Client: The target is a DUF2383 domain-containing protein from Flavobacterium, with this sequence: MMNKEKSIVVLNNLLEINNERIEIYETAKKVTEENDLKDLFSEFQKTSAIFKSELVEELQKMGVVPVDVARNNSLLVRLWINFKAKLIGQDREDILNTLEYNEFVAIKSYKDTLSDNLDHLTAELHIMLKSQQLLLTAHHDKVKKLGDLMLS

The starting minibinder is: NPGDGRPELEVYRLATRAVLRADAAGEPVDMDELEARVQAILDENPGASPRVYELAREQLRMVREDAAAR

This is the structural model for those sequences.
Amino acid sequence: MMNKEKSIVVLNNLLEINNERIEIYETAKKVTEENDLKDLFSEFQKTSAIFKSELVEELQKMGVVPVDVARNNSLLVRLWINFKAKLIGQDREDILNTLEYNEFVAIKSYKDTLSDNLDHLTAELHIMLKSQQLLLTAHHDKVKKLGDLMLS
Amino acid sequence: NPGDGRPELEVYRLATRAVLRADAAGEPVDMDELEARVQAILDENPGASPRVYELAREQLRMVREDAAAR
Repeated sequence: MMNKEKSIVVLNNLLEINNERIEIYETAKKVTEENDLKDLFSEFQKTSAIFKSELVEELQKMGVVPVDVARNNSLLVRLWINFKAKLIGQDREDILNTLEYNEFVAIKSYKDTLSDNLDHLTAELHIMLKSQQLLLTAHHDKVKKLGDLMLS
Repeated sequence: NPGDGRPELEVYRLATRAVLRADAAGEPVDMDELEARVQAILDENPGASPRVYELAREQLRMVREDAAAR
């Protein structure tokens, strides 16, 4: 049986992970000159937008107003702006390393969610989140390879 | 080395998630828990740049001040 309260917390956390991912890649696009990298970053943003839509749909089925309006909370906006300032101050190599680490963190968050909540998630949620996690893993491999090539 | 924008990201994620969790529960942020978790990140990264310590201080201050303004 699904633990609704724990599922809501988990889905909101993953929703914010995808929000963060979109914003970090938007920043990376602004500091990156290569068009093929910008195109790859845009693909990753579109993927996270799809993941957000899937997460929002599941939250709505639980009778929850999605916190995808999280950026309406002024404290959350201020925390983001403060963090973004630290990110923007990085040079290109640091931006690429931050991207790789952010992908690792996102993947780990999905993996931990799946392993820690085996008894709390429905089979349908588990399949959806596993599919999202596998696609993020593929994106991590792409970013890692591009980072290695650009730094050599 | 540090390759680690990682402590900055982890601090930001801890603060953000504490706020999201509290908002969903209709409760104030548990500042003692948040401060303890942020301190654990700093302890795990003793070679971290001054920017990580600045971010940690600033994020905690923002959350604390928001709670006090209510």

Consultant: Every structure and every effect on binding discussed here is predicted by computation rather than measured.

Client: What happens with Leu55→Phe + Met62→Asp + Asp66→Phe in the binder?

Consultant: The mutant scores far below the parent, the starting design. In the parent's helix 3, Leu55 rests against the target's Asn82, Phe83 and Lys86, Met62 against Arg78, Leu79 and Asn82, and Asp66 against Leu75. The mutant has no reliable bound model. Added bulk or a charge beside the target's Leu79 could be responsible, but the replacements cannot be judged separately.

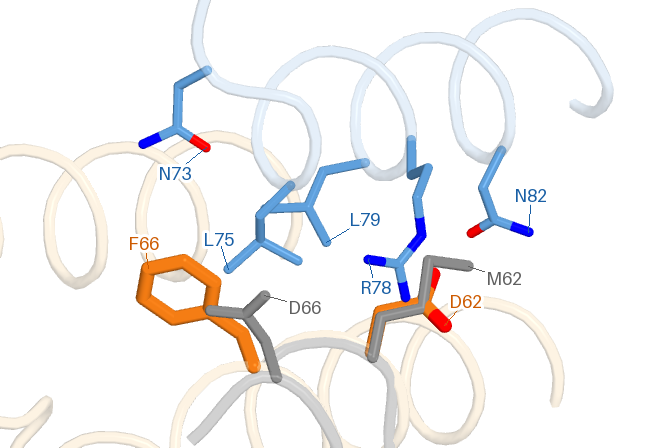
Met62→Asp and Asp66→Phe, overlaid on the parent's pose near the target's Leu75, Arg78, Leu79 and Asn82, with old side chains gray, new ones orange and target residues blue. Throughout, dashed lines are the polar contacts of just the one model drawn; the description keeps to bonds found in a majority of the models.

Client: And Gln59→Phe, on the same helix?

Consultant: It is a poorer predicted binder than the parent. Gln59 lies against the target's Leu79 and hydrogen-bonds to that residue's backbone and to Asn82. A phenyl ring cannot make those bonds and needs more room, which may be why its placement on the target becomes uncertain.

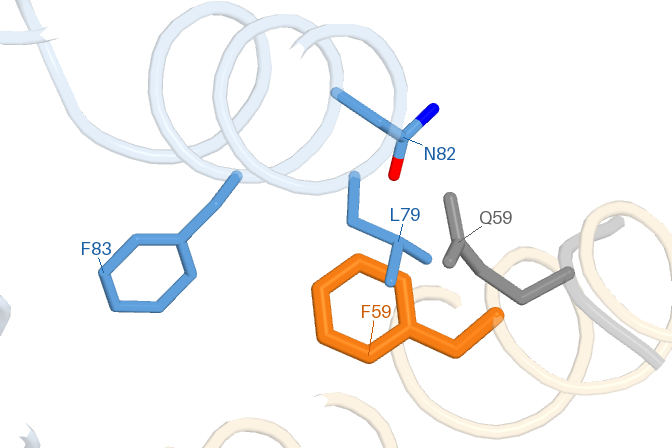
Gln59→Phe beside the target's Leu79, Asn82 and Phe83.

Client: How does Leu9→Phe + Gln59→Leu fare?

Consultant: It scores far below the parent. Leu9, in helix 1, nestles among the target's Phe83, Tyr101 and Asn102. The mutant enlarges that side chain while removing Gln59's hydrogen bonds, and no dependable complex emerges. Either change could contribute.

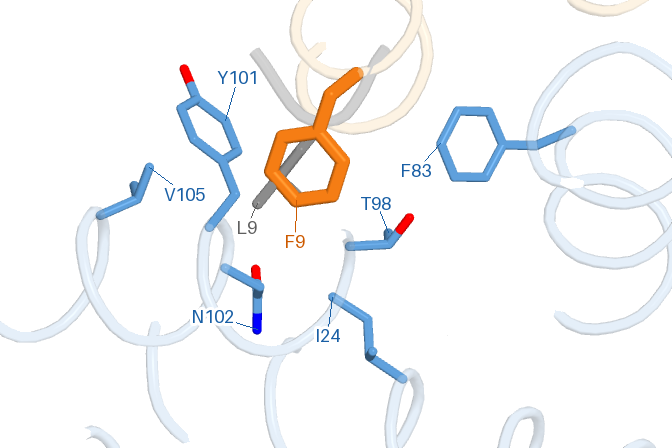
Leu9→Phe among the target's Phe83, Tyr101 and Asn102.

Client: What about Val63→Met?

Consultant: That gives a much poorer predicted binder. Val63, in helix 3, touches the target's Leu79, whereas the mutant cannot be placed with confidence. Methionine is also hydrophobic but longer, so I suspect this spot has little spare room.

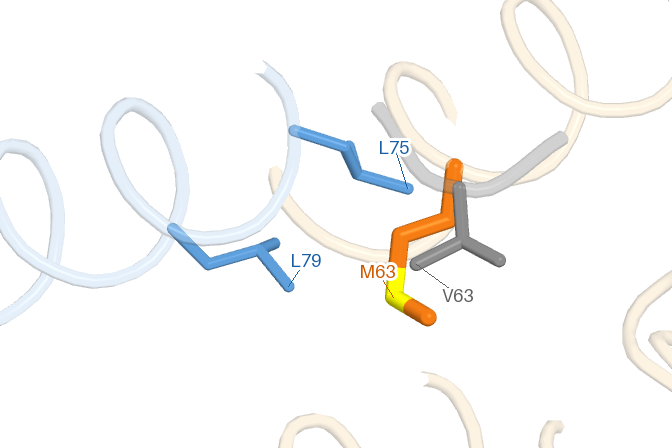
Val63→Met, overlaid on the parent's pose near the target's Leu75 and Leu79.

Client: What does Val19→Leu do?

Consultant: The mutant falls far below the parent. Val19, in helix 1, fits against the target's Leu75 and Leu76. Leucine adds just one carbon and moves the branch outward, yet the binding arrangement becomes unreliable. Shape seems to matter here as well as hydrophobicity.

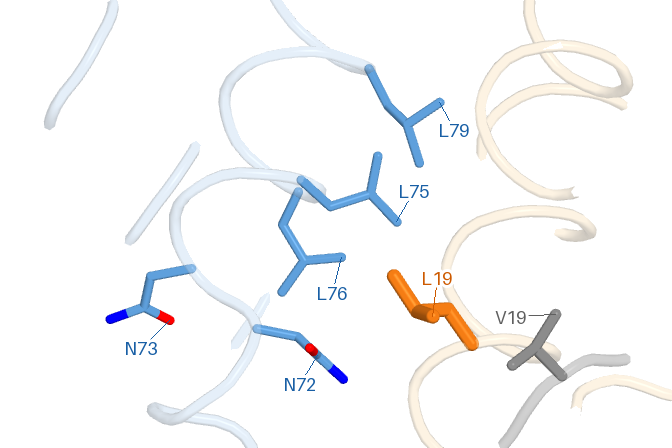
Val19→Leu near the target's Leu75, Leu76 and Leu79.

Client: And Leu9→Ser + Met62→Tyr?

Consultant: Together they score far below the parent, without a trustworthy complex. Serine is probably too small and polar to replace Leu9 against the target's Phe83 and Tyr101, while tyrosine puts a rigid ring where flexible Met62 lies along Arg78, Leu79 and Asn82. Their separate effects are unknown.

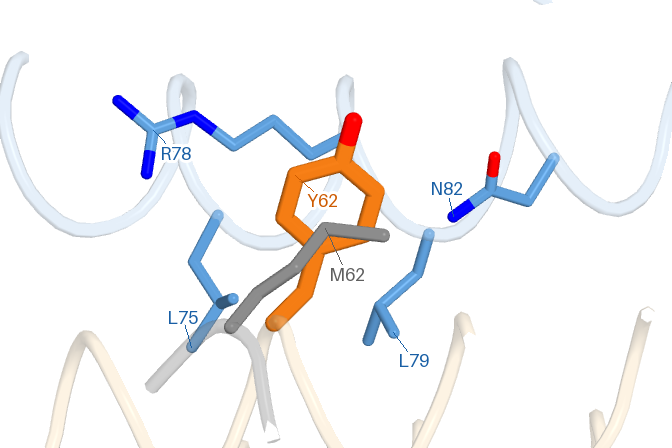
Met62→Tyr beside the target's Arg78, Leu79 and Asn82.

Client: How about Val63→Asn?

Consultant: It is a far poorer predicted binder. A polar amide replaces the hydrocarbon facing the target's Leu79, and the pose is left in doubt. Taken with the methionine result, this suggests that position 63 needs to be both compact and nonpolar.

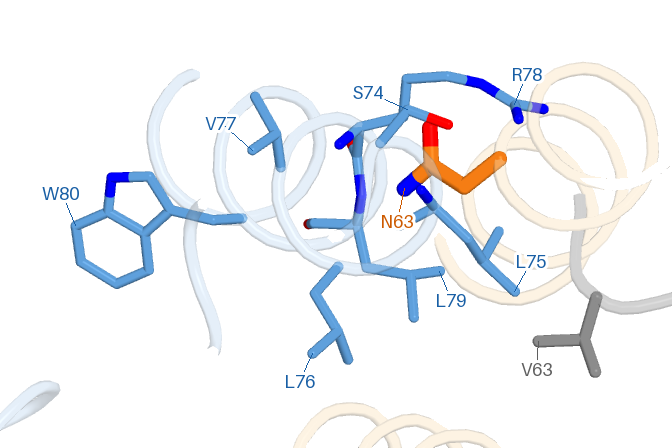
Val63→Asn, overlaid on the parent's pose near the target's Leu75, Arg78 and Leu79.

Client: What comes of Leu20→Lys + Arg51→Lys?

Consultant: This mutant scores far above the parent and takes its place. Leu20, in helix 1, leans on the target's Leu76. Lys20 keeps that contact and also reaches Glu16 to form a salt bridge, a natural job for a hydrocarbon stem with a charged tip. In helix 3, Arg51 only grazes the target's Lys86, and Lys51 grazes Lys86 and Gly89.

Elsewhere, the binder's Arg6 gains contact with the target's Asn97 and Thr98, and its Glu8 hydrogen-bonds to Gln90. The salt bridge is a plausible source of the gain, though neither replacement is tested alone.

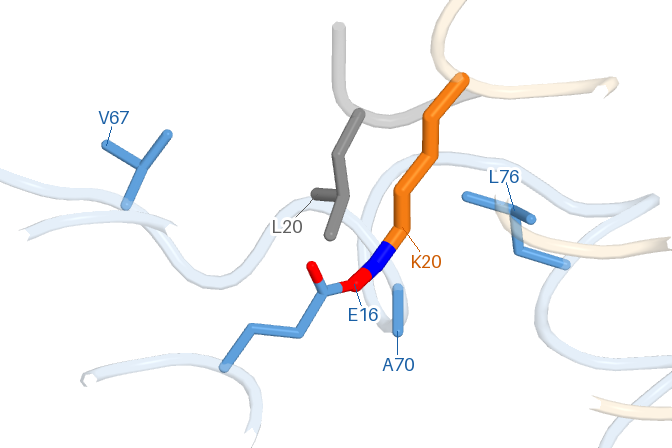
Leu20→Lys with the target's Glu16 and Leu76.

Client: On that parent, what does Gln59→Leu do by itself?

Consultant: It scores far below the parent. Leucine cannot reproduce glutamine's hydrogen bonds to the target's Asn82 and Leu79 backbone, and no convincing bound structure results. Those bonds may help hold helix 3 in place, at least with these neighbors.

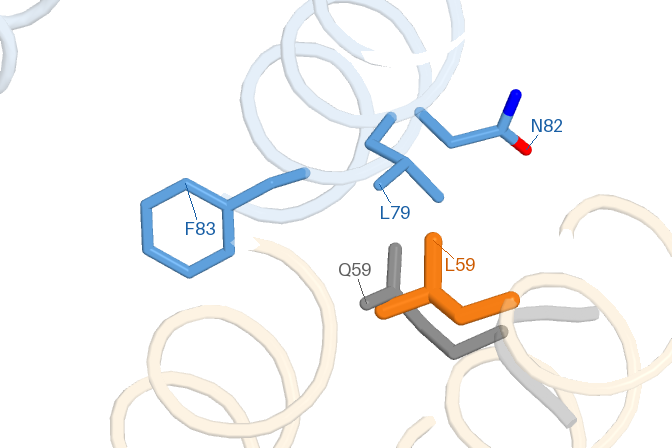
Gln59→Leu near the target's Leu79, Asn82 and Phe83.

Client: And Lys20→Ile + Leu55→Pro?

Consultant: The result is a much poorer predicted binder. Ile20 keeps the target's Leu76 and meets Asn13 and Ile17, but the bridge to Glu16 is gone. Pro55 retains only Lys86, giving up Asn82 and Phe83, and proline tends to disrupt helices.

The whole binder shifts. Its Arg6 leaves the target's Asn97, Thr98 and Tyr101, and its Arg17 approaches the similarly charged Lys108. New contacts, from binder Tyr12 to target Glu20 and binder Arg13 to target Phe104, apparently do not compensate.

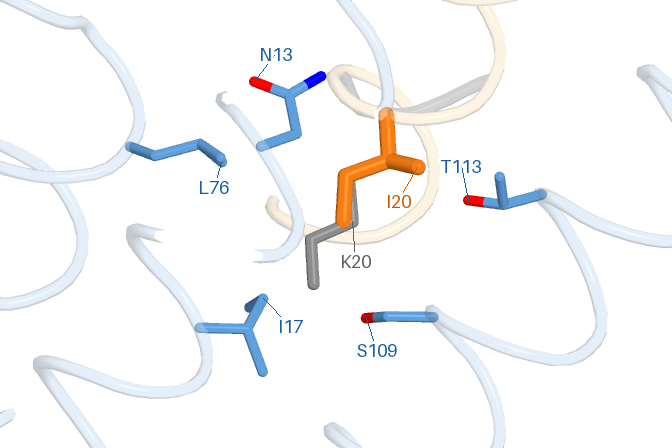
Lys20→Ile, with the parent overlaid on the new pose, near the target's Asn13, Ile17 and Leu76.

Client: What about Pro2→Arg + Leu9→Phe + Lys20→Leu?

Consultant: That scores below the parent. Position 2, in a loop, makes no lasting target contact either way. Phe9 keeps leucine's partners and adds the target's Thr98, while Leu20 holds Leu76 but loses Glu16. The binder's Arg6 also lets go of Thr98, and its Glu8 loses the bond to Gln90. This fits a useful salt bridge at position 20, without isolating it.

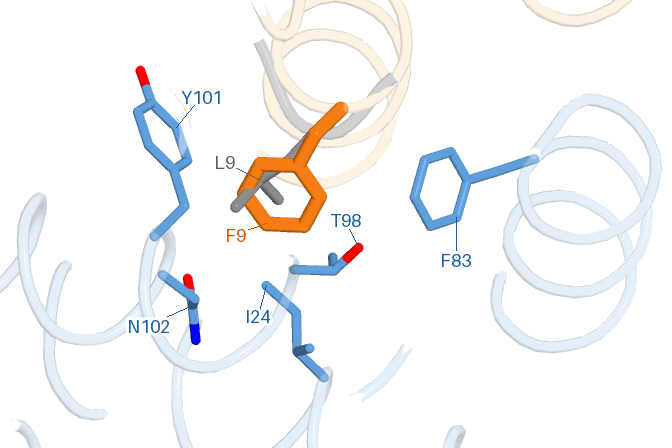
Leu9→Phe amid the target's Phe83, Thr98, Tyr101 and Asn102.

Client: How does Leu9→Phe + Tyr12→Phe compare?

Consultant: It lands far below the parent. Phe9 keeps the target's Phe83, Tyr101 and Asn102 and adds Ile24. Phe12, also in helix 1, touches Leu79, Trp80 and Phe83 just as tyrosine does. The contacts do not explain the drop. Every mutant containing Phe9 has scored below its parent, but always with other changes.

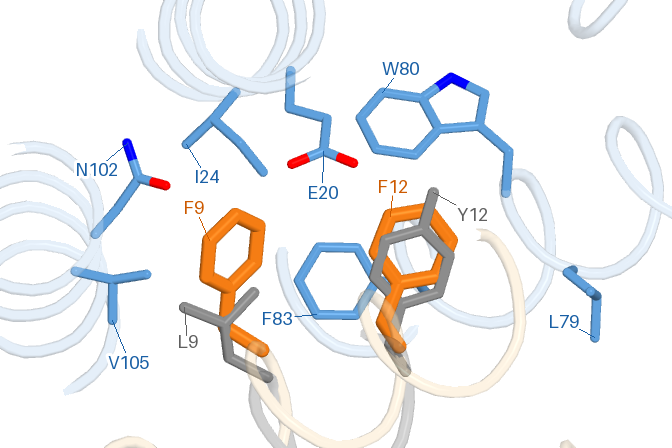
Leu9→Phe and Tyr12→Phe with the target's Ile24, Leu79, Trp80, Phe83 and Asn102.

Client: And Glu8→Leu?

Consultant: It is a better predicted binder and becomes the parent. Glu8, in helix 1, touches the target's Phe83 and hydrogen-bonds to Gln90. Leu8 instead lies against Lys86 and Gln90, whose carbon stems may suit a nonpolar neighbor. The binder's Lys51 gains a hydrogen bond to the target's Gly89 backbone. There are losses too: binder Arg6 leaves Asn97 and Thr98, and binder Glu54 loses its salt bridge to Lys86.

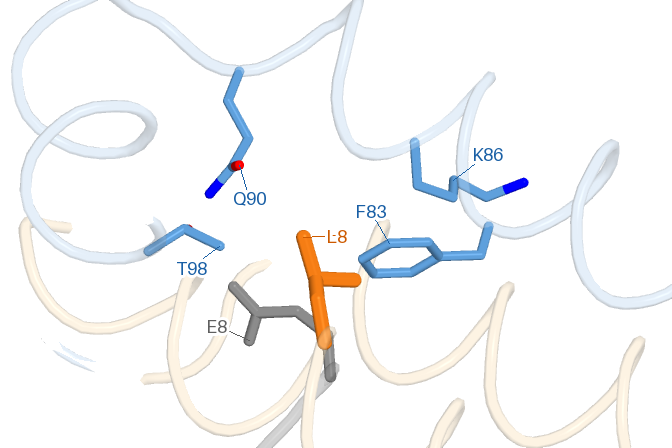
Glu8→Leu near the target's Phe83, Lys86 and Gln90.

Client: What happens with Asn1→Ser + Gln59→Leu + Met62→Leu?

Consultant: The mutant scores above the parent and is carried forward. Ser1 brushes the target's Asp94, where Asn1 has no steady contact. Leu59 rests on Leu79 and Asn82 without glutamine's hydrogen bonds, and Leu62 keeps Arg78 and Leu79 but drops Asn82.

The binder's Glu54 regains its bridge to the target's Lys86. However, binder Leu8, Lys51 and Glu58 lose their links to Gln90, Gly89 and Asn82, respectively, and binder Arg61 nears the like-charged Arg78.

Client: Why does Leu59 behave differently here?

Consultant: Perhaps the leucines at 59 and 62 fit around the target's Leu79 as a pair. But Ser1 and Leu8 are also new since Gln59→Leu was tried alone, so the safe lesson is that its effect depends on context.

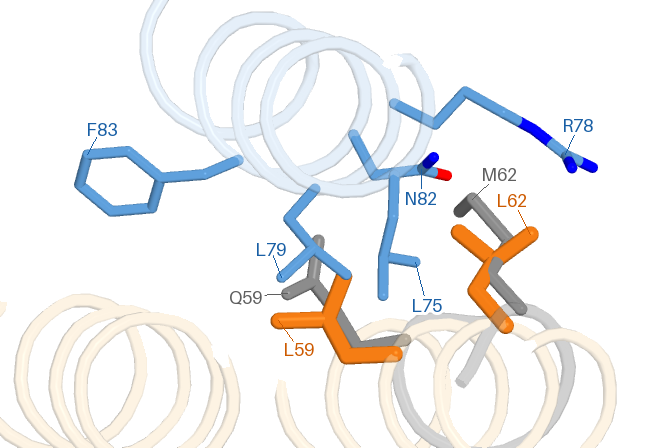
Met62→Leu and Gln59→Leu around the target's Arg78, Leu79 and Asn82.

Client: What about Lys51→Ala + Glu54→Trp + Leu55→Met?

Consultant: That is a poorer predicted binder than the parent. All three positions adjoin the target's Lys86. Ala51 only skims it, where lysine rests against it, and Trp54 gives up the salt bridge without finding a stable partner. Met55 keeps Phe83 and Lys86 but loses Asn82. A looser hold around Lys86 is a reasonable reading, with no single replacement to blame.

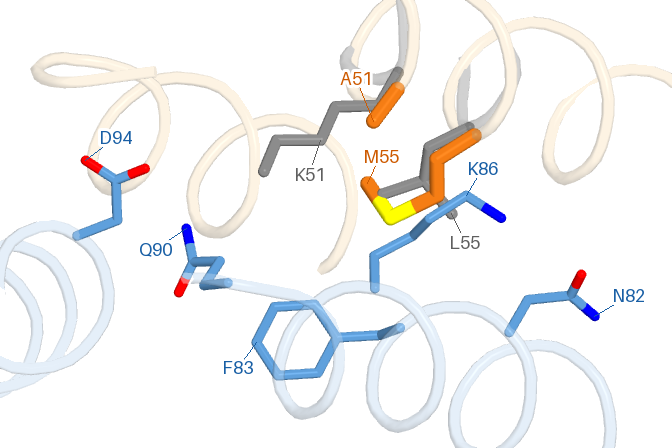
Leu55→Met and Lys51→Ala near the target's Asn82, Phe83 and Lys86.

Client: And Leu55→Ile alone?

Consultant: It scores below the parent. Ile55 keeps the target's Asn82 and Lys86 but misses Phe83, perhaps because it branches closer to the backbone. The binder's Lys51 loses Lys86 and its Leu59 loses Asn82. Binder Leu8 regains Gln90, while binder Asp4 comes near the target's Asp94, another negative charge. Leucine's shape appears to fit better.

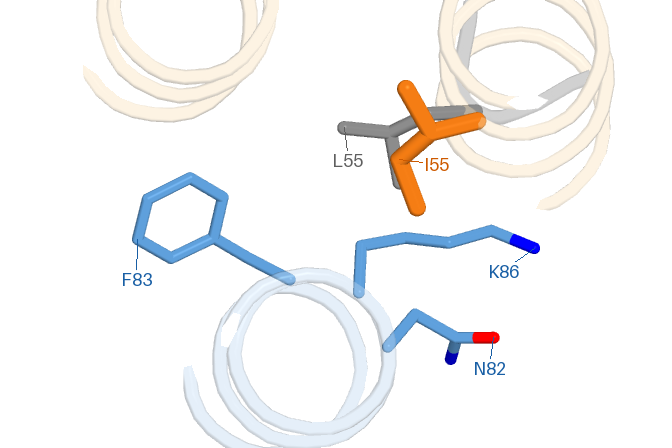
Leu55→Ile beside the target's Asn82, Phe83 and Lys86.

Client: How does Val19→Lys + Glu54→Pro do?

Consultant: It scores far below the parent, and its position on the target is unresolved. Lysine brings length and charge to where Val19 meets the target's Leu75 and Leu76. Proline removes Glu54's bridge to Lys86 and may distort helix 3. Either could account for the result.

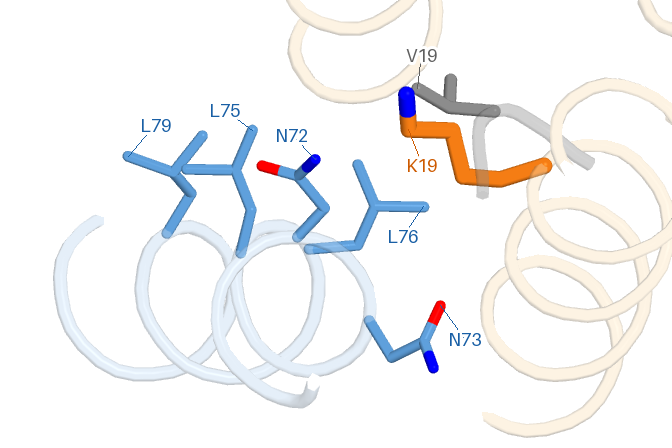
Val19→Lys near the target's Leu75 and Leu76.

Client: Which design comes out on top?

Consultant: The one carrying Asn1→Ser + Glu8→Leu + Leu20→Lys + Arg51→Lys + Gln59→Leu + Met62→Leu. It is a far better predicted binder than the start, with a confidently modelled interface. Its sequence is: SPGDGRPLLEVYRLATRAVKRADAAGEPVDMDELEARVQAILDENPGASPKVYELARELLRLVREDAAAR

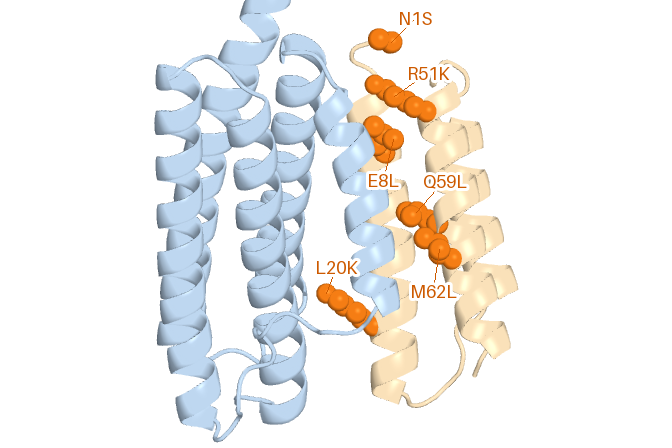
The final complex, with the target pale blue, the binder pale orange and side chains that differ from the start as orange spheres.

Client: So what does this target want from a binder?

Consultant: The predictions favor closely fitted nonpolar side chains from helices 1 and 3 along the target's Leu75, Leu76, Leu79, Trp80 and Phe83. On the binder, that means compact valines at 19 and 63, leucines at 9 and 55, and Tyr12, though the evidence for 9 and 12 comes from combined replacements. Leu8 is favored beside the target's Lys86. Leucines at 59 and 62 do well in the final combination, while Leu59 does badly without that context.

Around this patch, the favored design pairs complementary groups: binder Lys20 with target Glu16, binder Glu54 with target Lys86, and binder Arg13 with target Glu20. Binder Glu10 and Asp23 hydrogen-bond to the target's Tyr101 and Asn73, although positions 10, 13 and 23 are never varied.

The predictions argue against longer or polar side chains at 19 and 63, phenylalanine at 59 and isoleucine at 55. Less directly, they discourage phenylalanine at 9, proline in helix 3 and giving up the lysine at 20.